# Interface mutations in a nanobody designed against a Meiothermus YlxR domain-containing protein

Target, a YlxR domain-containing protein from Meiothermus: MPGKHIPIRQCVACRTRRPKRELLRIVLGEAGPVIDPTGRRPGRGAYVCPDNPECWSEKKLRRFAGAKATELSQALRTLLEGLLPRPS

Starting nanobody (VHH), numbered sequentially along the chain: DVQLVESGGGLVQAGGSLRLSCAASGFTIDDYNMYWGRQAPGKGREWVSGILSIGGYTAYASSVKGRFTISRDNAKNTLYLQMNNLKPEDTALYYCVKVDYYILRGGNPRPEYAYWGQGTQVTVSS

This is the structural model for those sequences.
Amino acid sequence: MPGKHIPIRQCVACRTRRPKRELLRIVLGEAGPVIDPTGRRPGRGAYVCPDNPECWSEKKLRRFAGAKATELSQALRTLLEGLLPRPS
Amino acid sequence: DVQLVESGGGLVQAGGSLRLSCAASGFTIDDYNMYWGRQAPGKGREWVSGILSIGGYTAYASSVKGRFTISRDNAKNTLYLQMNNLKPEDTALYYCVKVDYYILRGGNPRPEYAYWGQGTQVTVSS
């Protein structure tokens, strides 16, 4: 059994498979989407690339977020705009 | 028993540098989005710079980009803000913030369960 692997998730927008720690988790709550960087919010989660603005487009998010896609797209841009990949 | 303790502020001449520290306890800073904010007298709180838990991505307000650098030392559980080429308009109380998640308010991400430090004063003289 592979016991030590980095979990892989698929970005809901571009469908690229990446390690979970490279993706930003979004949870659909009853009041709408919640951006969950820790991954600890209960509920159904989906993942998006934090480093690809095409993945934050309303069009690509609509299958996941439905009527809330515009709101989610704006929030992701506000949170992630200007990000540069940097070694920590 | 979450605590955030800022230090490293002080009085500095314009053009000078300071390095702020935010020592965290009660949680592991690598697991959370962390940011620095500031509040100048008579003004509202301003977001300055953030570092994401995922990938270590960093972001900066346009007013400080190229002059300030956010970083963290996970072994010391400490967040840093290196401030170079300081200007009088950078004068403010600087504080660090821990964010658990964001809810949406009309397309604006609003942090929830944010914990705030007491802040460290930075005063830049001309």
């Amino acid at each position: 059994m592979p016991g030590k692997h980095i979990p892989i998730r698929q970005c809901v927008a571009c469908r690229t498979r990446r390690p979970k720690r490279e993706l930003l988790r979004i949870v659909l709550g009853e009041a709408g989407p919640v951006i969950d960087p820790t991954g600890r919010r209960p509920g159904r989660g989906a993942y998006v690339c934090p480093d690809n603005p095409e993945c934050w487009s309303e069009k690509k998010l609509r299958r996941f977020a439905g009527a809330k896609a515009t709101e989610l797209s704006q929030a992701l841009r506000t949170l992630l705009e200007g990000l540069l990949p940097r070694p920590s | 028993d979450v605590q955030l303790v800022e230090s490293g502020g002080g009085l500095v001449q314009a053009g000078g540098s300071l390095r702020l520290s935010c020592a965290a306890s009660g949680f592991t800073i690598d697991d959370y989005n962390m940011y620095w904010g500031r509040q100048a007298p008579g003004k509202g709180r301003e977001w300055v710079s953030g570092i994401l838990s995922i990938g270590g991505y960093t972001a900066y307000a346009s007013s400080v980009k190229g002059r300030f650098t956010i970083s963290r030392d996970n072994a010391k559980n400490t967040l840093y803000l290196q401030m170079n080429n300081l200007k009088p308009e950078d004068t403010a109380l600087y504080y660090c913030v821990k964010v658990d998640y964001y809810i949406l308010r009309g397309g604006n991400p609003r942090p929830e369960y944010a914990y705030w430090g007491q802040g460290t004063q930075v005063t830049v003289s001309s």

All structures and binding effects described here were predicted by computation, and none was measured experimentally.

## CDR3 along the target's strand and helix

The first candidate carried N108H in the binder's CDR3 and was expected to be a stronger binder than the starting design. The asparagine had only grazed target T78, whereas histidine lightly touched both A75 and T78 on the same helix. The larger ring may have covered that surface better, although such faint contacts explain little. This candidate became the working design.

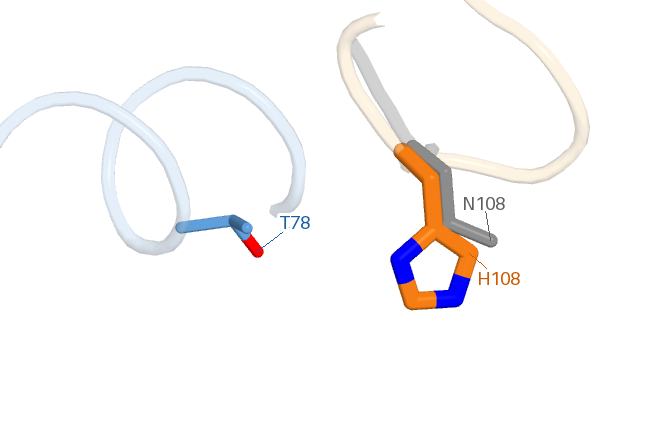
N108H beside target T78, with the old side chain in gray, the new one in orange and the target's residues in blue. These views use one predicted model apiece and draw its polar contacts as dashes; the text follows the consensus of the predictions, so the two can differ.

With Y101G, also in CDR3, the modelled interface deteriorated sharply. The tyrosine had rested against target V34 and R41 and hydrogen-bonded to R41, and without it the nanobody could not be placed reliably. Glycine removed those side-chain interactions and probably loosened the loop as well.

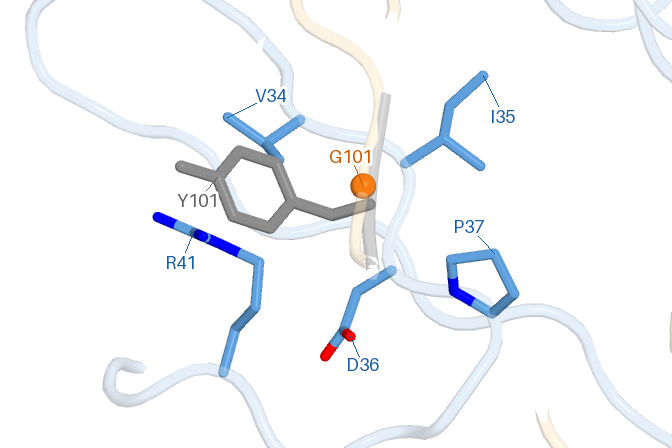
Y101G with target V34, I35, D36, P37 and R41.

The CDR3 mutation L104F was expected to give a much weaker binder. Leucine had sat between the target's strand residues P33 and I35 and its helix residues E71, L72 and A75. Phenylalanine yielded no dependable binding mode, suggesting that a rigid ring, although hydrophobic, was the wrong size or shape for this pocket.

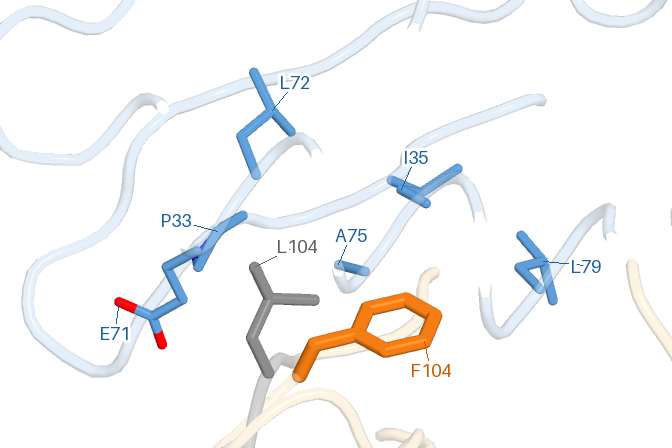
L104F among target P33, I35, E71, L72, A75 and L79.

The modelled interface deteriorated greatly with P109S in CDR3. Proline had lain against A75, T78 and L79 of the target helix, and the serine variant's position on the target was uncertain. A small polar residue presumably supplied neither the nonpolar surface nor the backbone rigidity of the ring.

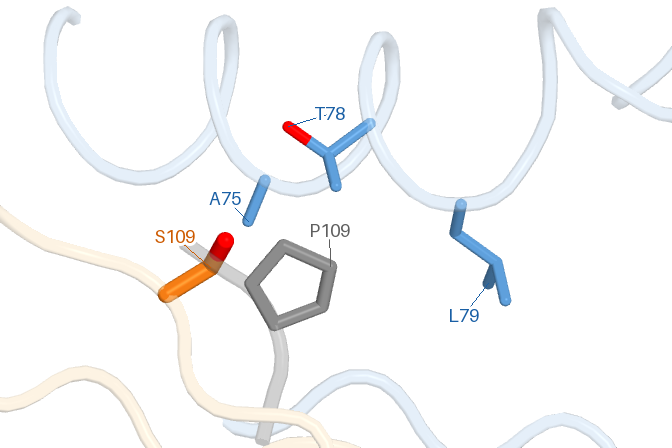
P109S next to target A75, T78 and L79.

H108Q left the modelled interface essentially unchanged. Glutamine replaced the CDR3 histidine's light contacts with target A75 and T78 by a hydrogen bond to T78. The new bond brought no evident advantage, perhaps because water could satisfy the same groups, and the working design kept H108.

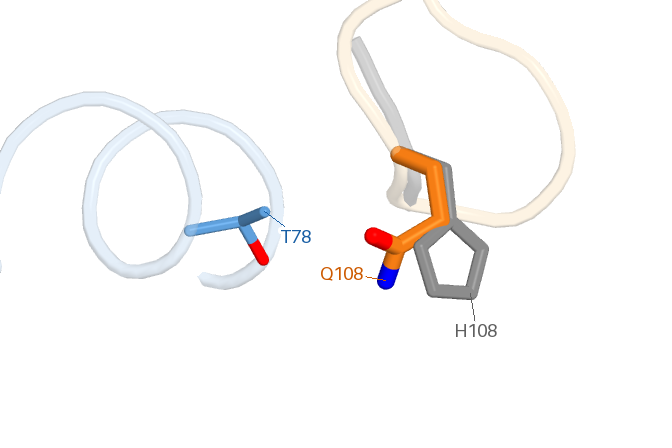
H108Q near target T78.

The candidate bearing D100G in CDR3 was expected to be a weaker binder. Aspartate and glycine both merely brushed target D36, P37 and T38, so the contacts did not explain the difference. Added loop flexibility was one possible cause.

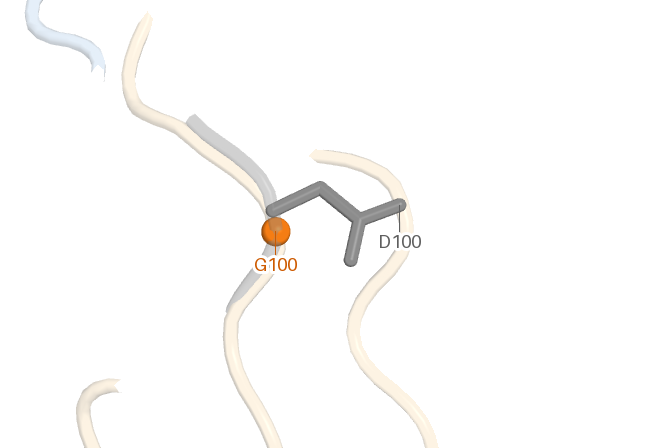
D100G, with no target residue close enough to be drawn.

At the neighbouring CDR3 position, V99N made the modelled interface deteriorate severely. Valine had made only marginal contact with target T38, yet the asparagine variant gave no trustworthy complex. This suggested a structural role, with the branched hydrophobic side chain supporting the base of the loop.

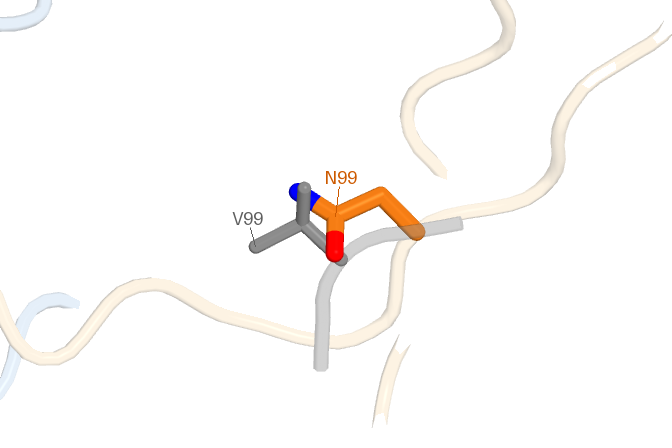
V99N, shown without target residues because none lies near enough.

G107N in CDR3 was expected to produce a far weaker binder. The glycine backbone had hydrogen-bonded to the backbone of target A75, whereas the mutant could not be positioned with any certainty. Such a close approach to the helix may have required the absence of a side chain, or a backbone conformation that glycine adopts most easily.

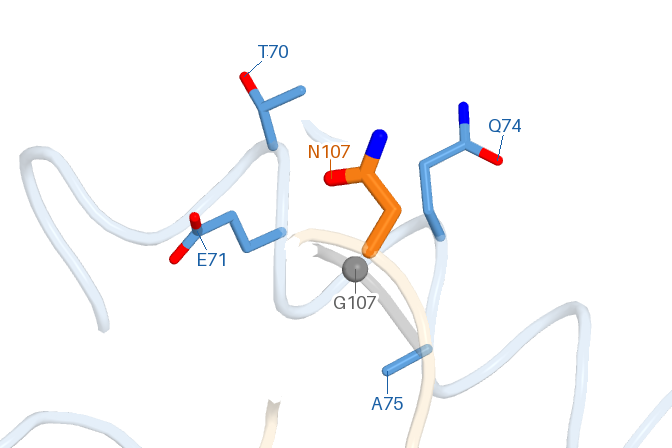
G107N alongside target T70, E71, Q74 and A75.

## Side chains across the three CDRs

In CDR1, D31T made no appreciable difference to the modelled interface. Aspartate had formed a salt bridge with target R40, while threonine only skimmed T38 and R40. The charge pair therefore appeared dispensable, as solvent-exposed salt bridges often are. The working design retained D31.

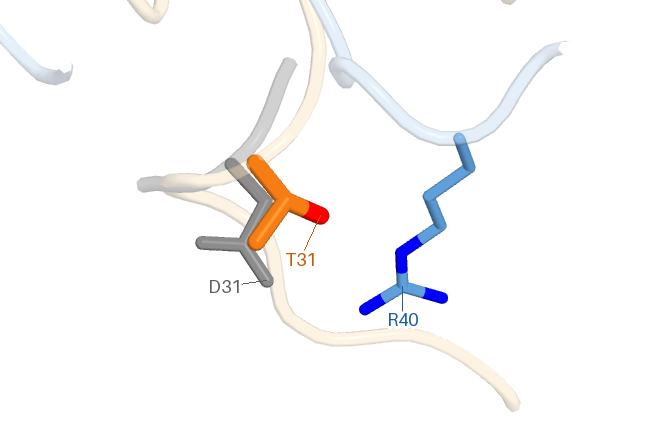
D31T beside target R40.

The modelled interface deteriorated with the CDR3 mutation R105F. Both residues made only glancing contact with target E71, leaving the cause unclear. Arginine's positive charge may have suited the surroundings of that glutamate better than a nonpolar ring did.

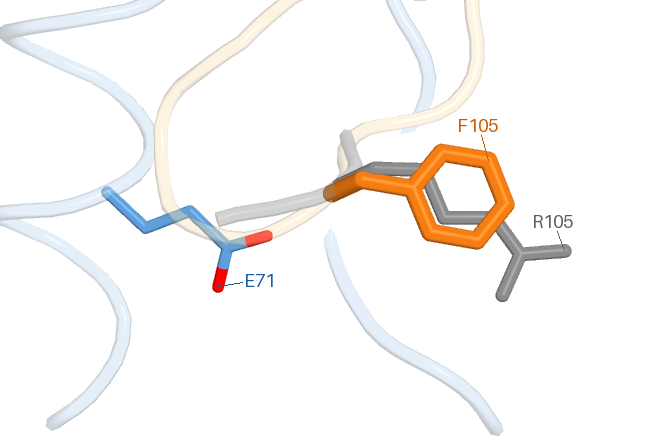
R105F near target E71.

With L52Y in CDR2, the candidate was expected to bind about as well as the working design. Leucine had leaned on target L83. Tyrosine kept that contact, reached target L79 and hydrogen-bonded to its backbone, but binder Y57 lost its packing against target D51. The gains and the loss may have cancelled, and the mutation was not kept.

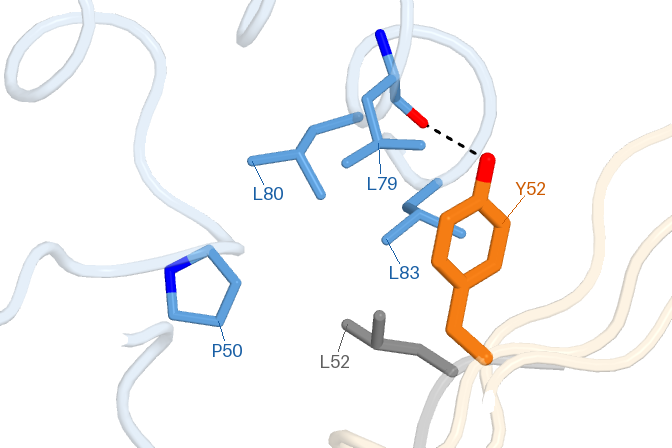
L52Y with target P50, L79, L80 and L83.

With R110Y in CDR3, the modelled interface improved greatly. Arginine had made no persistent target contact, whereas tyrosine lay against R86 in the target's C-terminal tail. Elsewhere, binder Y35 gained packing with target L84 and P85, and framework W47 with L84, while binder L52 no longer packed against target L83 and binder Y101 lost its hydrogen bond to target R41. Replacing a positive charge with a ring that can stack on arginine plausibly let the tail settle across the nanobody. The working design now carried both N108H and R110Y.

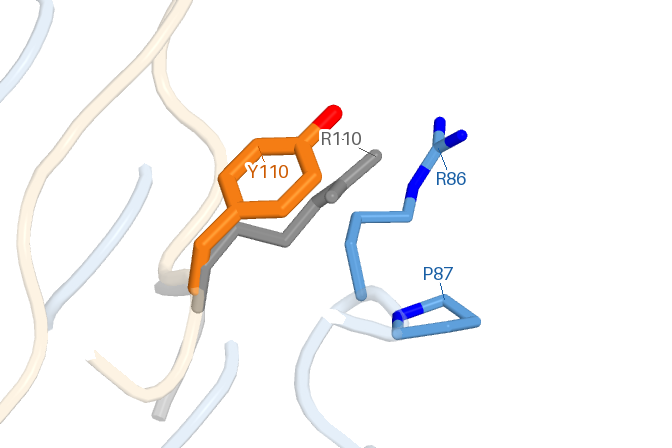
R110Y next to target R86 and P87.

On this background, the CDR2 mutation L52Q was expected to give a much weaker binder. Leucine now only grazed target L79 and L80, while glutamine hydrogen-bonded to the L79 backbone and pressed against L83. Binder Y101 regained its bond to target R41. However, binder W47 lost its hydrogen bond to the target P85 backbone, Y57 its packing with target L80, and E112 its salt bridge with target R41. These scattered losses apparently outweighed the gains.

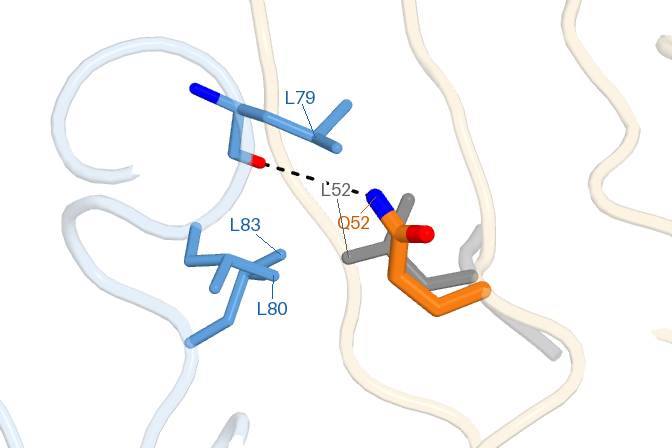
L52Q with target L79, L80 and L83.

N33H in CDR1 caused the modelled interface to deteriorate markedly. Histidine rested on target P37, as asparagine had. Binder S53 gained a hydrogen bond to the P37 backbone, and binder Y57 gained one to target D51 along with packing against L83. Binder Y35, however, lost its packing with target L84 and P85, as did binder W47 with L84. The bulkier residue may have shifted the complex at the expense of more valuable tail contacts.

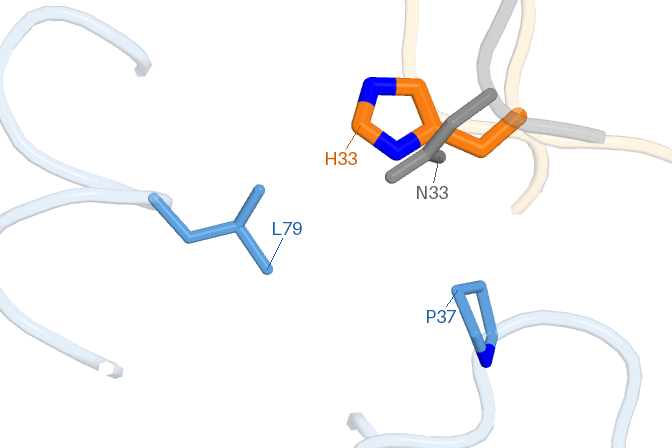
N33H beside target P37 and L79.

## Central CDR3 and the base of CDR2

The candidate with Y102V in CDR3 was expected to be a far weaker binder. Tyrosine had spanned target I35, P37, L79 and P85, linking strand, helix and tail. Valine preserved the main-chain hydrogen bond with I35 but packed against that residue alone. Binder L104 gained a backbone bond with target P33, while binder G107 lost its bond with target A75. Valine seemed too short to bridge the site.

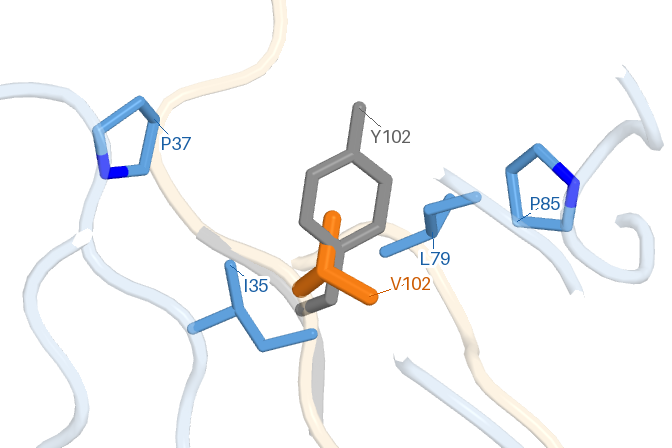
Y102V among target I35, P37, L79 and P85.

The modelled interface deteriorated sharply with G50E in CDR2. Glycine had lightly touched target L84, and glutamate instead brushed L79. Although binder Y101 recovered its hydrogen bond to target R41, binder Y35 and W47 both lost their packing with target P85, and W47 also lost its bond to that residue's backbone. A charged side chain probably intruded where the nonpolar part of the tail had lain.

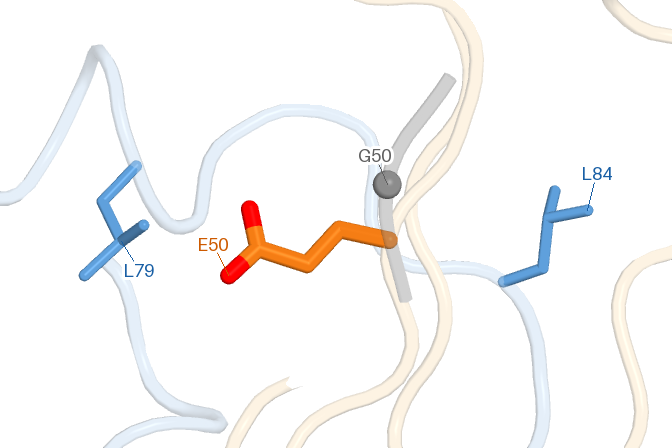
G50E near target L79 and L84.

L104F, this time in the CDR3 containing Y110, was again expected to yield a much weaker binder. Leucine had still occupied the pocket formed by target P33, I35, E71, L72 and A75, and phenylalanine again left the binding mode unresolved. The added tail contacts evidently could not compensate.

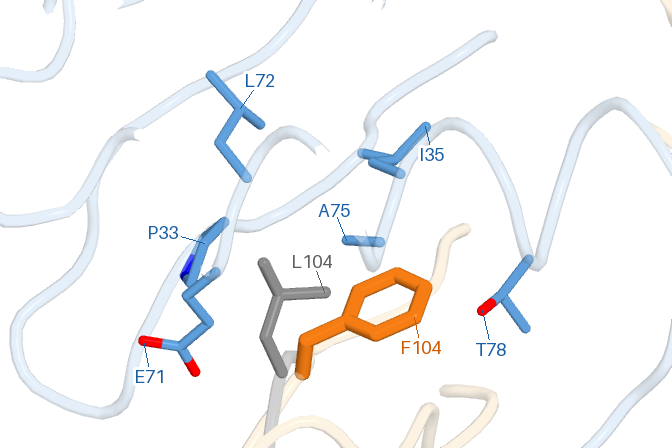
L104F with target P33, I35, E71, L72, A75 and T78.

With Y102H in CDR3, the modelled interface deteriorated severely. Tyrosine's backbone bond to target I35 and its packing with I35, P37, L79 and P85 gave way to a complex too uncertain to interpret. Histidine is aromatic but smaller and more polar. Together with the valine result, this suggested that the site needed both reach and a broad nonpolar face.

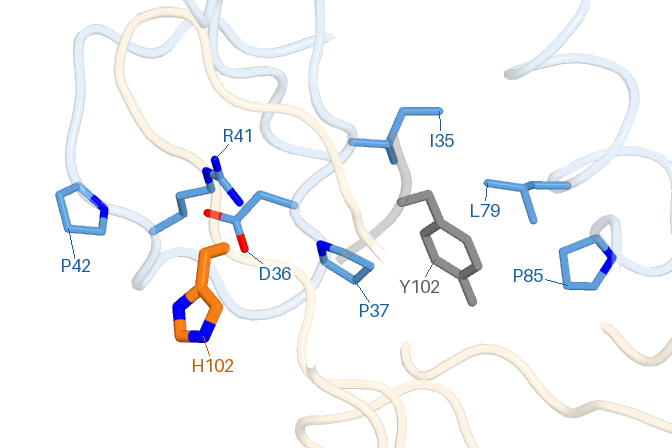
Y102H laid onto the earlier design's pose, with target I35, D36, P37, R41, P42, L79 and P85.

G50M in CDR2 was expected to make a weaker binder. Where glycine had grazed only target L84, methionine made faint contacts with L79, L83, L84 and P85. Binder W47 lost its packing with target P85, and binder P109 its backbone hydrogen bond with target R86. The penalty was smaller than for glutamate, consistent with bulk disturbing the tail and charge adding a further cost.

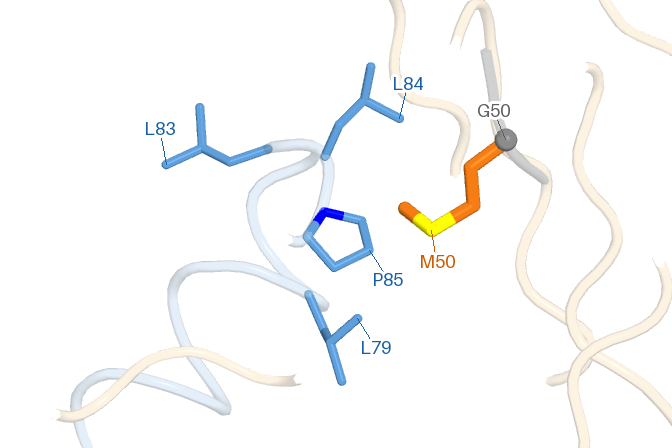
G50M beside target L79, L83, L84 and P85.

## The whole interface

The best design combined N108H and R110Y and was expected to be a much stronger binder than the starting nanobody.

Final sequence: DVQLVESGGGLVQAGGSLRLSCAASGFTIDDYNMYWGRQAPGKGREWVSGILSIGGYTAYASSVKGRFTISRDNAKNTLYLQMNNLKPEDTALYYCVKVDYYILRGGHPYPEYAYWGQGTQVTVSS

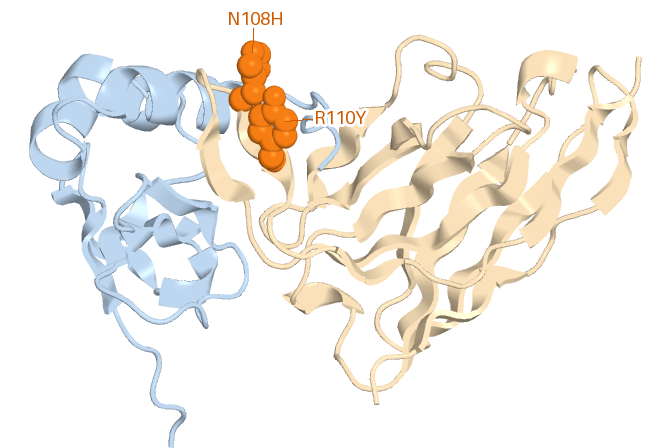
The final complex, with the target in pale blue, the binder in pale orange and the side chains changed by N108H and R110Y as orange spheres.

The predictions favored a CDR3 fitted closely to the target's strand and helix. It relied on large aromatic side chains at binder Y101 and Y102, leucine in the pocket at 104, glycine against the helix at 107 and proline at 109. Binder V99, D100 and R105 were also preferred to their replacements despite little side-chain contact.

They also favored engaging the target's tail from L84 to R86. In the final model, binder Y110 and H108 lay against target R86, with H108 also hydrogen-bonding to it, while binder Y35 and W47 offered aromatic surfaces to target L84 and P85. Keeping binder G50, N33 and L52 appeared to preserve this arrangement. Threonine at binder position 31, tyrosine at 52 and glutamine at 108 were tolerated, but were examined only before R110Y.

The predictions disfavored shrinking the binder's tyrosines at 101 and 102, adding bulk at 33, 50, 104 or 107, and gaining isolated hydrogen bonds at the cost of contacts with the target's tail.